Stepwise mutation of a minibinder against a Pseudoalteromonas STAS domain

The starting design was an 89-residue minibinder that had no reliably predicted position on its target, a STAS domain-containing protein from Pseudoalteromonas. All structures and outcomes described here came from computation, and no affinity was measured.

The target sequence, which may represent a single domain of the protein, was: MSECFKFPSELTIYEVQETFNEVKSYISDKEEVSFDFSETTEVDSAGLQLIIWVVYHSQKVGLNIETISTNELIEARFKKLGVGISTPKIE

The starting binder was: MKLPKTKEEFRELLKENVKKNLEYVKKLKEDGDVPIEQAGVEDIGGIILMYNEKGIFALFDLRGNEIARVKTAEEIIEKGVEIYERRNQ

Folding the sequences together gives this model.
Amino acid sequence: MSECFKFPSELTIYEVQETFNEVKSYISDKEEVSFDFSETTEVDSAGLQLIIWVVYHSQKVGLNIETISTNELIEARFKKLGVGISTPKIE
Amino acid sequence: MKLPKTKEEFRELLKENVKKNLEYVKKLKEDGDVPIEQAGVEDIGGIILMYNEKGIFALFDLRGNEIARVKTAEEIIEKGVEIYERRNQ
């Protein structure tokens, strides 16, 4: 049974270092991971970069991403970037 | 992925990444479309550059460690080149 990593409600350049360290710790002892962005209601450009990196890094190292939970804000921001964040369509 | 092999190549990649980040933030404020390559999510020699709407630049390594944090493009470029030189001596 895998736990889901919940990202904070504010994910900005001020939170990126701590959040990065926390998610790396979460990943380090797991083969399956799930990411929950649904509570993130404030994000700056650095926060978006972290989210993209986390998903890309997990795929790159071969982790099984079981679920990715988003919200309208996160999806809208990724749409502006031209990046799909649903699992099979990110490619 | 194109990794730099010289200090000059690294400097130019970092300058371009700074420009991309500045345009990325500007376009987000103006509600425009921003291609992903302008978001600066590139590994440029083991470093990722981030920039936000409050004018803060930060460099991170691929393991998540913050290497530098400054408020001007000139400073982050100088700091980035300094780090690259240290790593490649």

Each step made one mutation in the current lead, meaning the best design up to that point.

The first step, L49N, exchanged a hydrophobic side chain in the binder's first strand for a small amide. With the starting design unplaced, Leu49 had no assignable partners. The variant performed on a par with the current lead in silico and was not kept. Its placement was equally uncertain, so the result said little about what this position preferred.

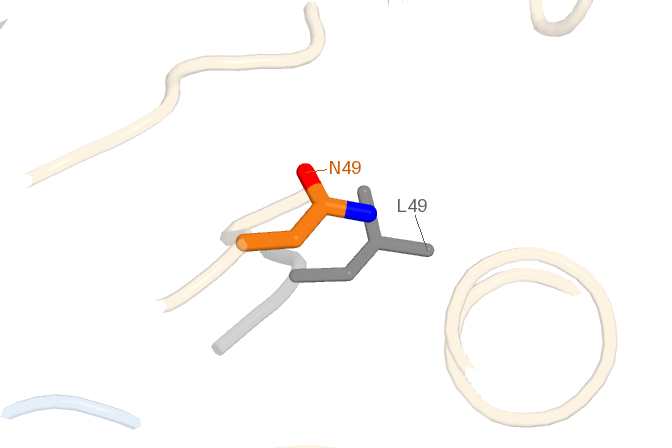
The L49N site, with the old side chain in gray and the new one in orange; target residues, blue in the close-ups, were too distant to be drawn here. Each close-up shows one of several predicted models, with close polar atoms joined by dashes; the description keeps to bonds found in a majority of the models.

Next, L62M replaced a branched loop residue, again without known target contacts, with the more flexible methionine. This variant underperformed the current lead in silico. It also lacked a dependable pose, leaving no contacts to explain the decline, and Leu62 stayed.

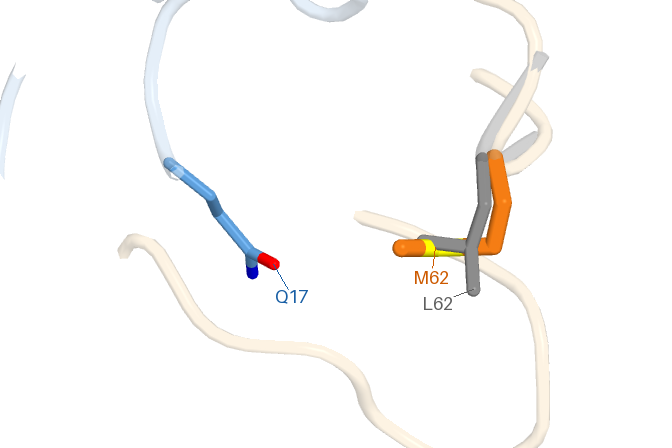
L62M near target Gln17, with the old binder superimposed on the new pose.

E53Q removed the negative charge from a binder loop while nearly preserving the side chain's shape. What Glu53 touched could not be established. In silico, the amide underperformed the acid and was dropped. The complex remained ill defined, so the loss could not be traced to a particular interaction.

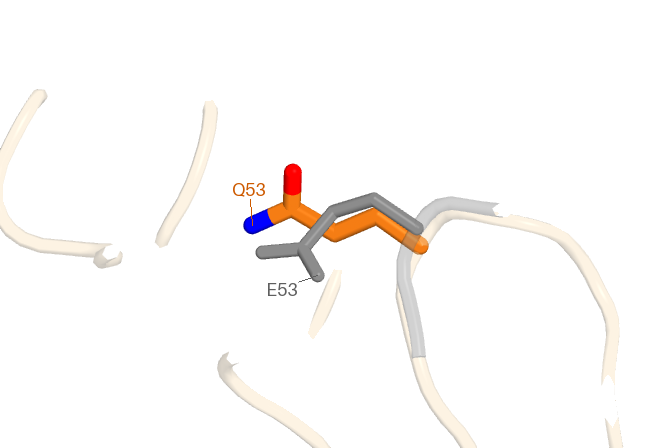
E53Q, with the old binder superimposed on the new pose and no target residue close enough to draw.

In the first strand, Y51V substituted a small, β-branched residue for a large aromatic one whose partners were likewise unknown. The variant outperformed the starting design in silico and became the current lead. The binder now took a defined position, in which the backbone of Val51 formed hydrogen bonds to Ser45 and Gln49 on a target helix. Because these bonds used the main chain, the benefit was probably indirect: valine suits a strand, and removing the ring may have let that strand approach the helix.

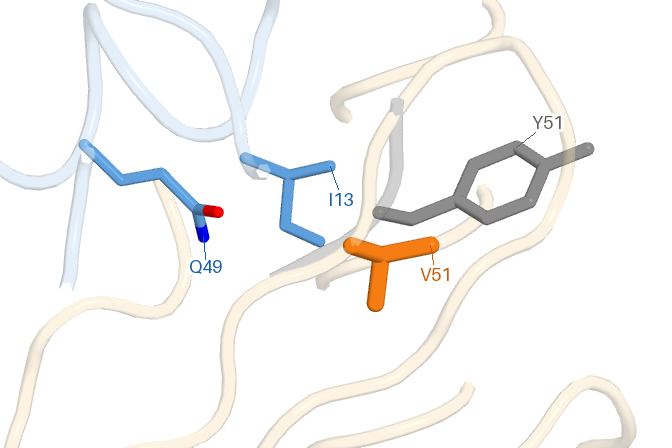
Y51V with target Ile13 and Gln49.

With Val51 in place, G64D added a short acidic side chain to a loop where the backbone of Gly64 had hydrogen-bonded to target Asn21. The mutant underperformed the current lead in silico by a wide margin and could no longer be placed reliably. Glycine fits tight spaces and allows backbone angles that other residues disfavor, and either property may have mattered here.

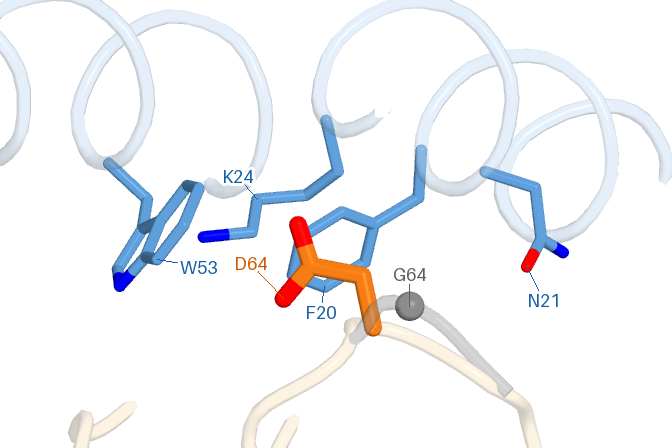
G64D overlaid on the earlier pose, with target Phe20, Asn21, Lys24 and Trp53.

G64L put a hydrophobic side chain at the same position, in place of the glycine bonded to target Asn21. Leucine underperformed in silico as well, though less severely than aspartate, and the pose was again uncertain. That both an acid and a hydrocarbon did poorly suggested a problem of space or loop geometry more than of charge alone.

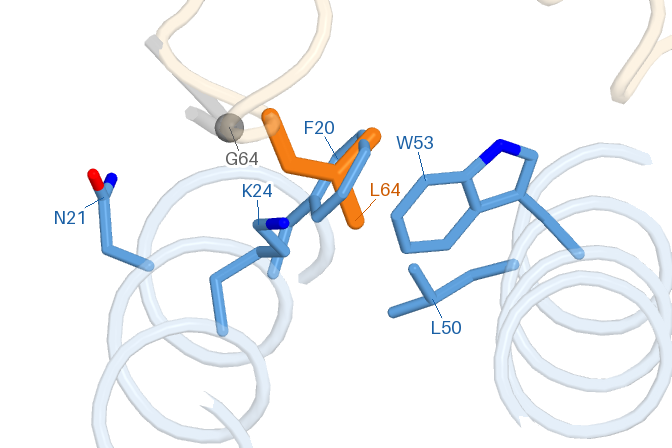
G64L overlaid on the earlier pose, among target Phe20, Asn21, Lys24, Leu50 and Trp53.

In the binder's second strand, F60R replaced a ring that lay against Val16, Gln17 and Phe20 of a target helix. The arginine variant greatly underperformed the current lead in silico. No well-defined complex remained. A likely reason was that a flexible, charged side chain could not cover this largely nonpolar patch as phenylalanine had, and would be costly to bury there.

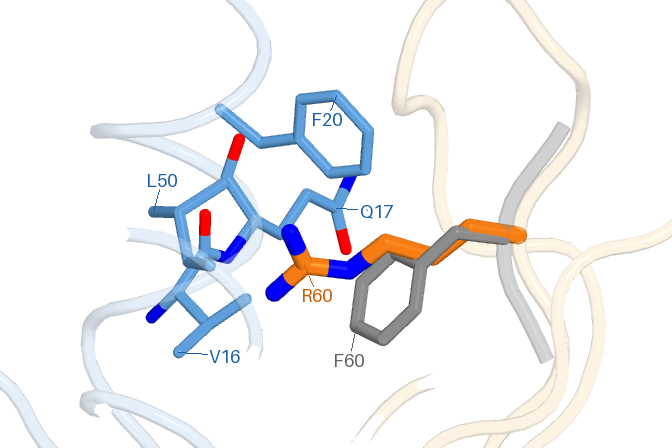
F60R overlaid on the earlier pose, facing target Val16, Gln17, Phe20 and Leu50.

V34Y enlarged a binder loop residue that rested against target Leu81. In silico, it underperformed the current lead heavily, and the binder lost its defined position. The space beside the target helix may have been sufficient for a compact valine but too shallow for a phenol ring.

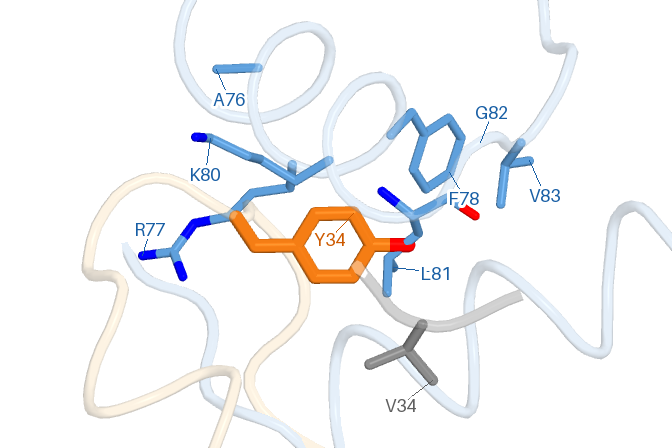
V34Y overlaid on the earlier pose, with target residues including Phe78, Lys80, Leu81 and Val83.

The next mutation, M50Y, fell in the first strand, where Met50 nestled among target Val16, Phe20, Ala46, Gln49 and Leu50. Tyrosine underperformed methionine by a large margin in silico, giving no trustworthy pose. Methionine can bend to fit a hydrophobic recess between helices, whereas a rigid ring with a polar tip probably could not.

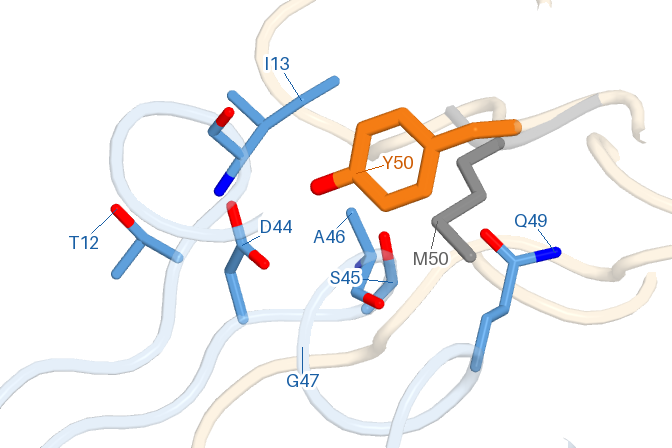
M50Y overlaid on the earlier pose, with target residues including Ile13, Asp44, Ala46 and Gln49.

P35I changed a loop proline that only grazed target Leu81. The resulting design markedly underperformed the current lead in silico, and its placement became uncertain. So light a contact hardly explained so large an effect. Proline restricts the backbone, however, and may have held the neighboring binder residues in position.

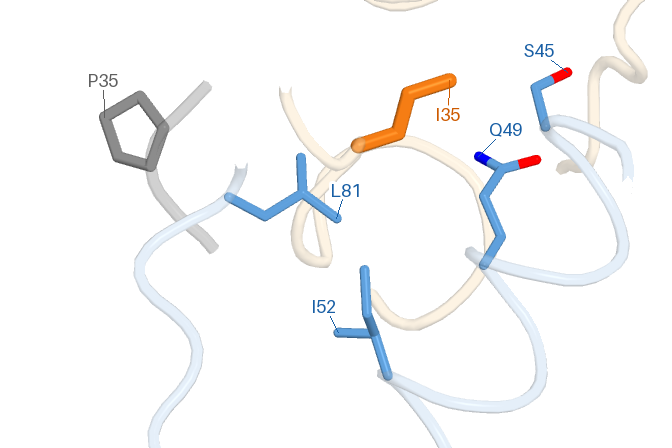
P35I overlaid on the earlier pose, near target Ser45, Gln49, Ile52 and Leu81.

V34L added a single carbon to the loop residue contacting target Leu81 and kept it aliphatic. This mutation, too, underperformed severely in silico and left the binder without a settled pose. Together with the tyrosine result, it suggested that hydrophobicity was not enough and that the site favored valine's small size or β-branched shape. The current lead still carried only Y51V.

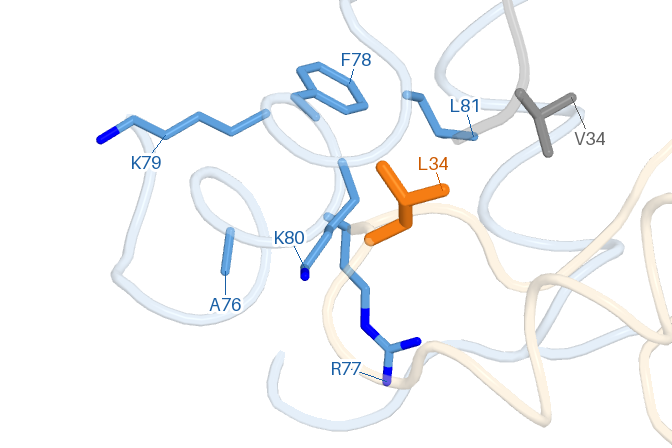
V34L overlaid on the earlier pose, alongside target Ala76 through Leu81.

In the same loop, G32K gave a long, basic side chain to a position that had made glancing contact with target Lys80. The variant outperformed the current lead in silico and replaced it. Lys32 still only brushed Lys80, but elsewhere the backbone of binder Glu66 gained a hydrogen bond to target Gln17. The local contacts did not explain the gain, which may have reflected a small change in how the binder was seated.

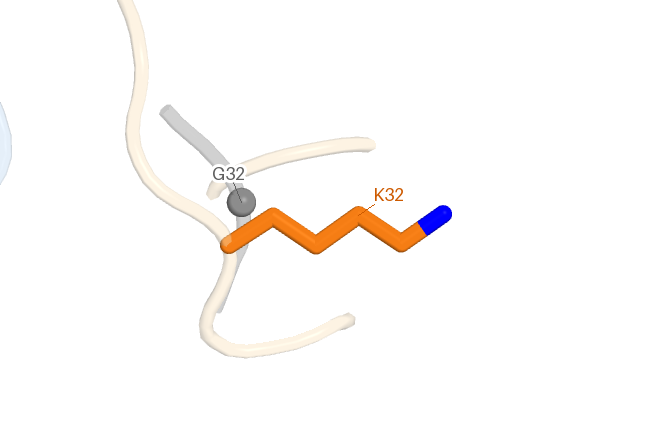
The G32K site, with no target residue close enough to draw.

On this background, G64Q introduced a neutral, polar side chain at the glycine whose backbone bonded to target Asn21. It underperformed the current lead in silico. Gln64 made no persistent target contact, and although binder Ile67 now met target Gln17, binder Ile48 parted from target Phe20. The backbone hydrogen bonds from binder Arg63 to target Asn21 and from binder Glu66 to target Gln17 also disappeared. As with aspartate and leucine, adding a side chain seemed to disturb the fit of the loop, and glycine was retained.

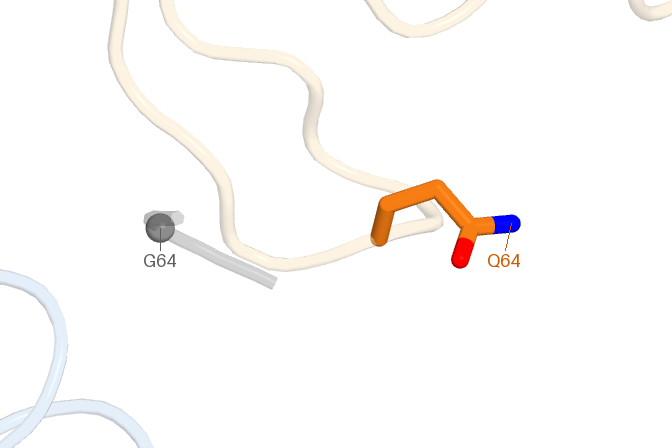
G64Q, with the old binder superimposed on the new pose and no target residue within drawing range.

R63E reversed the charge of the adjacent loop residue, which had bonded to target Asn21 through its backbone. Glutamate outperformed arginine in silico and was carried forward. Glu63 touched target Asn21 and Lys24 only lightly, binder Gly64 and Asn65 lost their hydrogen bonds to Asn21, and binder Ile36 shifted from target Val83 to Ile85. An acid plausibly suited the positive charge of Lys24 better than arginine had, although no salt bridge was seen in this model.

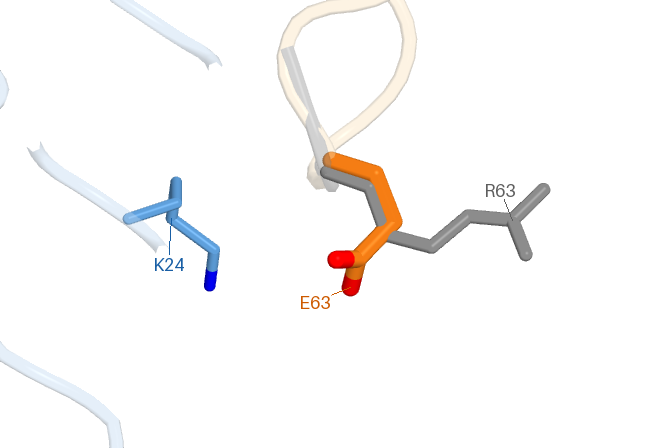
R63E beside target Lys24.

E53K reversed a charge in another loop. Binder Glu53 lay against target Asp44 and Ser45, close to the like charge of the aspartate, and formed hydrogen bonds to both the backbone and the side chain of the serine. In silico the lysine variant underperformed the current lead, and it was set aside. Lys53 kept only marginal contact with Ser45, and binder Asn52 lost its hydrogen bond to Asp44. Binder Ile36 also moved back to target Val83, and binder Val41 from target Trp53 to Ile52. The carboxylate's hydrogen bonds apparently outweighed any repulsion, a reading compatible with the earlier result for glutamine, a weaker acceptor.

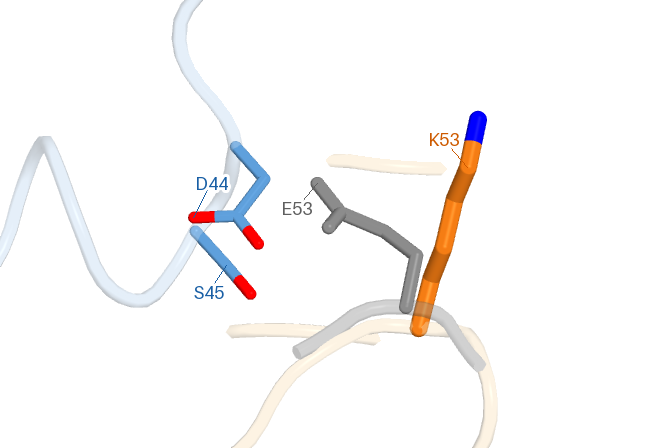
E53K with target Asp44 and Ser45.

In the third strand, R69Q shortened and neutralized a side chain that donated a hydrogen bond to the backbone of target Ile13. The mutant underperformed in silico, leaving the current lead unchanged. Gln69 merely skimmed target Ile13 and Tyr14. Binder Glu63 and Gly64 gained backbone bonds to target Asn21, and binder Val41 traded target Trp53 for Ile52, but binder Asn52 lost its bond to target Asp44 and binder Ile36 left target Ile85. Glutamine was probably too short to secure this target loop as arginine had.

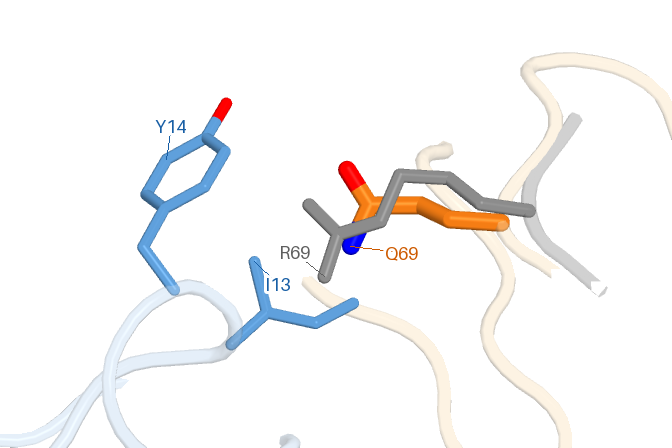
R69Q with target Ile13 and Tyr14.

I67L, also in the third strand, moved the branch point of a side chain that had no lasting contact with the target. This variant outperformed the current lead in silico and was adopted. Leu67 had no steady partner either, but binder Glu63 now formed a salt bridge with target Lys24 and a backbone hydrogen bond to Asn21. Binder Val41 moved from target Trp53 to Ile52, and binder Ile36 lost a main-chain hydrogen bond with target Leu81. The effect was presumably indirect, perhaps through altered packing within the binder that repositioned the nearby loop.

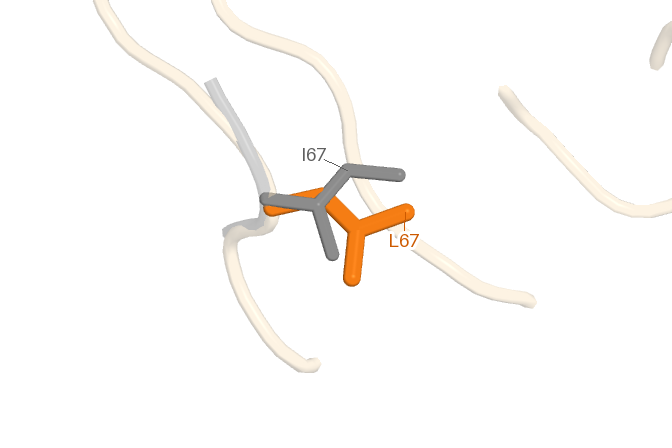
The I67L site, with no target residue near enough to draw.

The best design overall combined G32K, Y51V, R63E and I67L. It far outperformed the starting design in silico, and its interface was predicted with confidence. Its sequence was: MKLPKTKEEFRELLKENVKKNLEYVKKLKEDKDVPIEQAGVEDIGGIILMVNEKGIFALFDLEGNELARVKTAEEIIEKGVEIYERRNQ

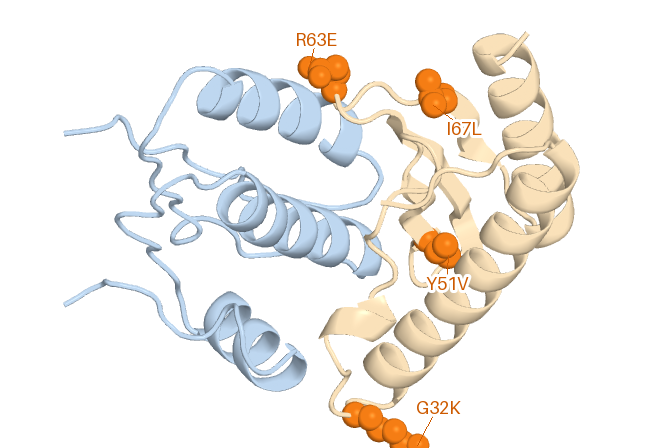
The final complex, with the target in pale blue, the binder in pale orange and the side chains changed by G32K, Y51V, R63E and I67L as orange spheres.

Taken together, the predictions favored a binder that laid its first strand along the target helix bearing Ser45 and Gln49, held by backbone hydrogen bonds from binder Leu49 and Val51, with compact valine preferred to tyrosine at position 51. Hydrophobic side chains covered the adjoining surface. The flexible Met50 reached target Val16, Ala46 and Leu50, and the aromatic Phe60 lay over target Val16 and Phe20. Other contacts were modelled but never tested by mutation, including binder Tyr24 with target Ser45 and Gln49, binder Ile36 with target Ile52, Tyr56 and Ile85, binder Ile48 with target Phe20 and Trp53, and binder Ile56 with target Ile13 and Tyr14.

Around this core, the predictions favored specific polar partners: glutamate at binder position 53 for target Ser45, glutamate at 63 for target Lys24, and the long arginine at 69 for the backbone of target Ile13. Binder Asp31 formed a further, untested salt bridge with target Lys80. Lysine at binder position 32 and leucine at 67 were preferred despite making little or no direct contact. The models argued against a larger residue at binder position 34, isoleucine in place of Pro35, a rigid ring at 50, a charge at 60, loss of the acid at 53, and every side chain tried in place of Gly64.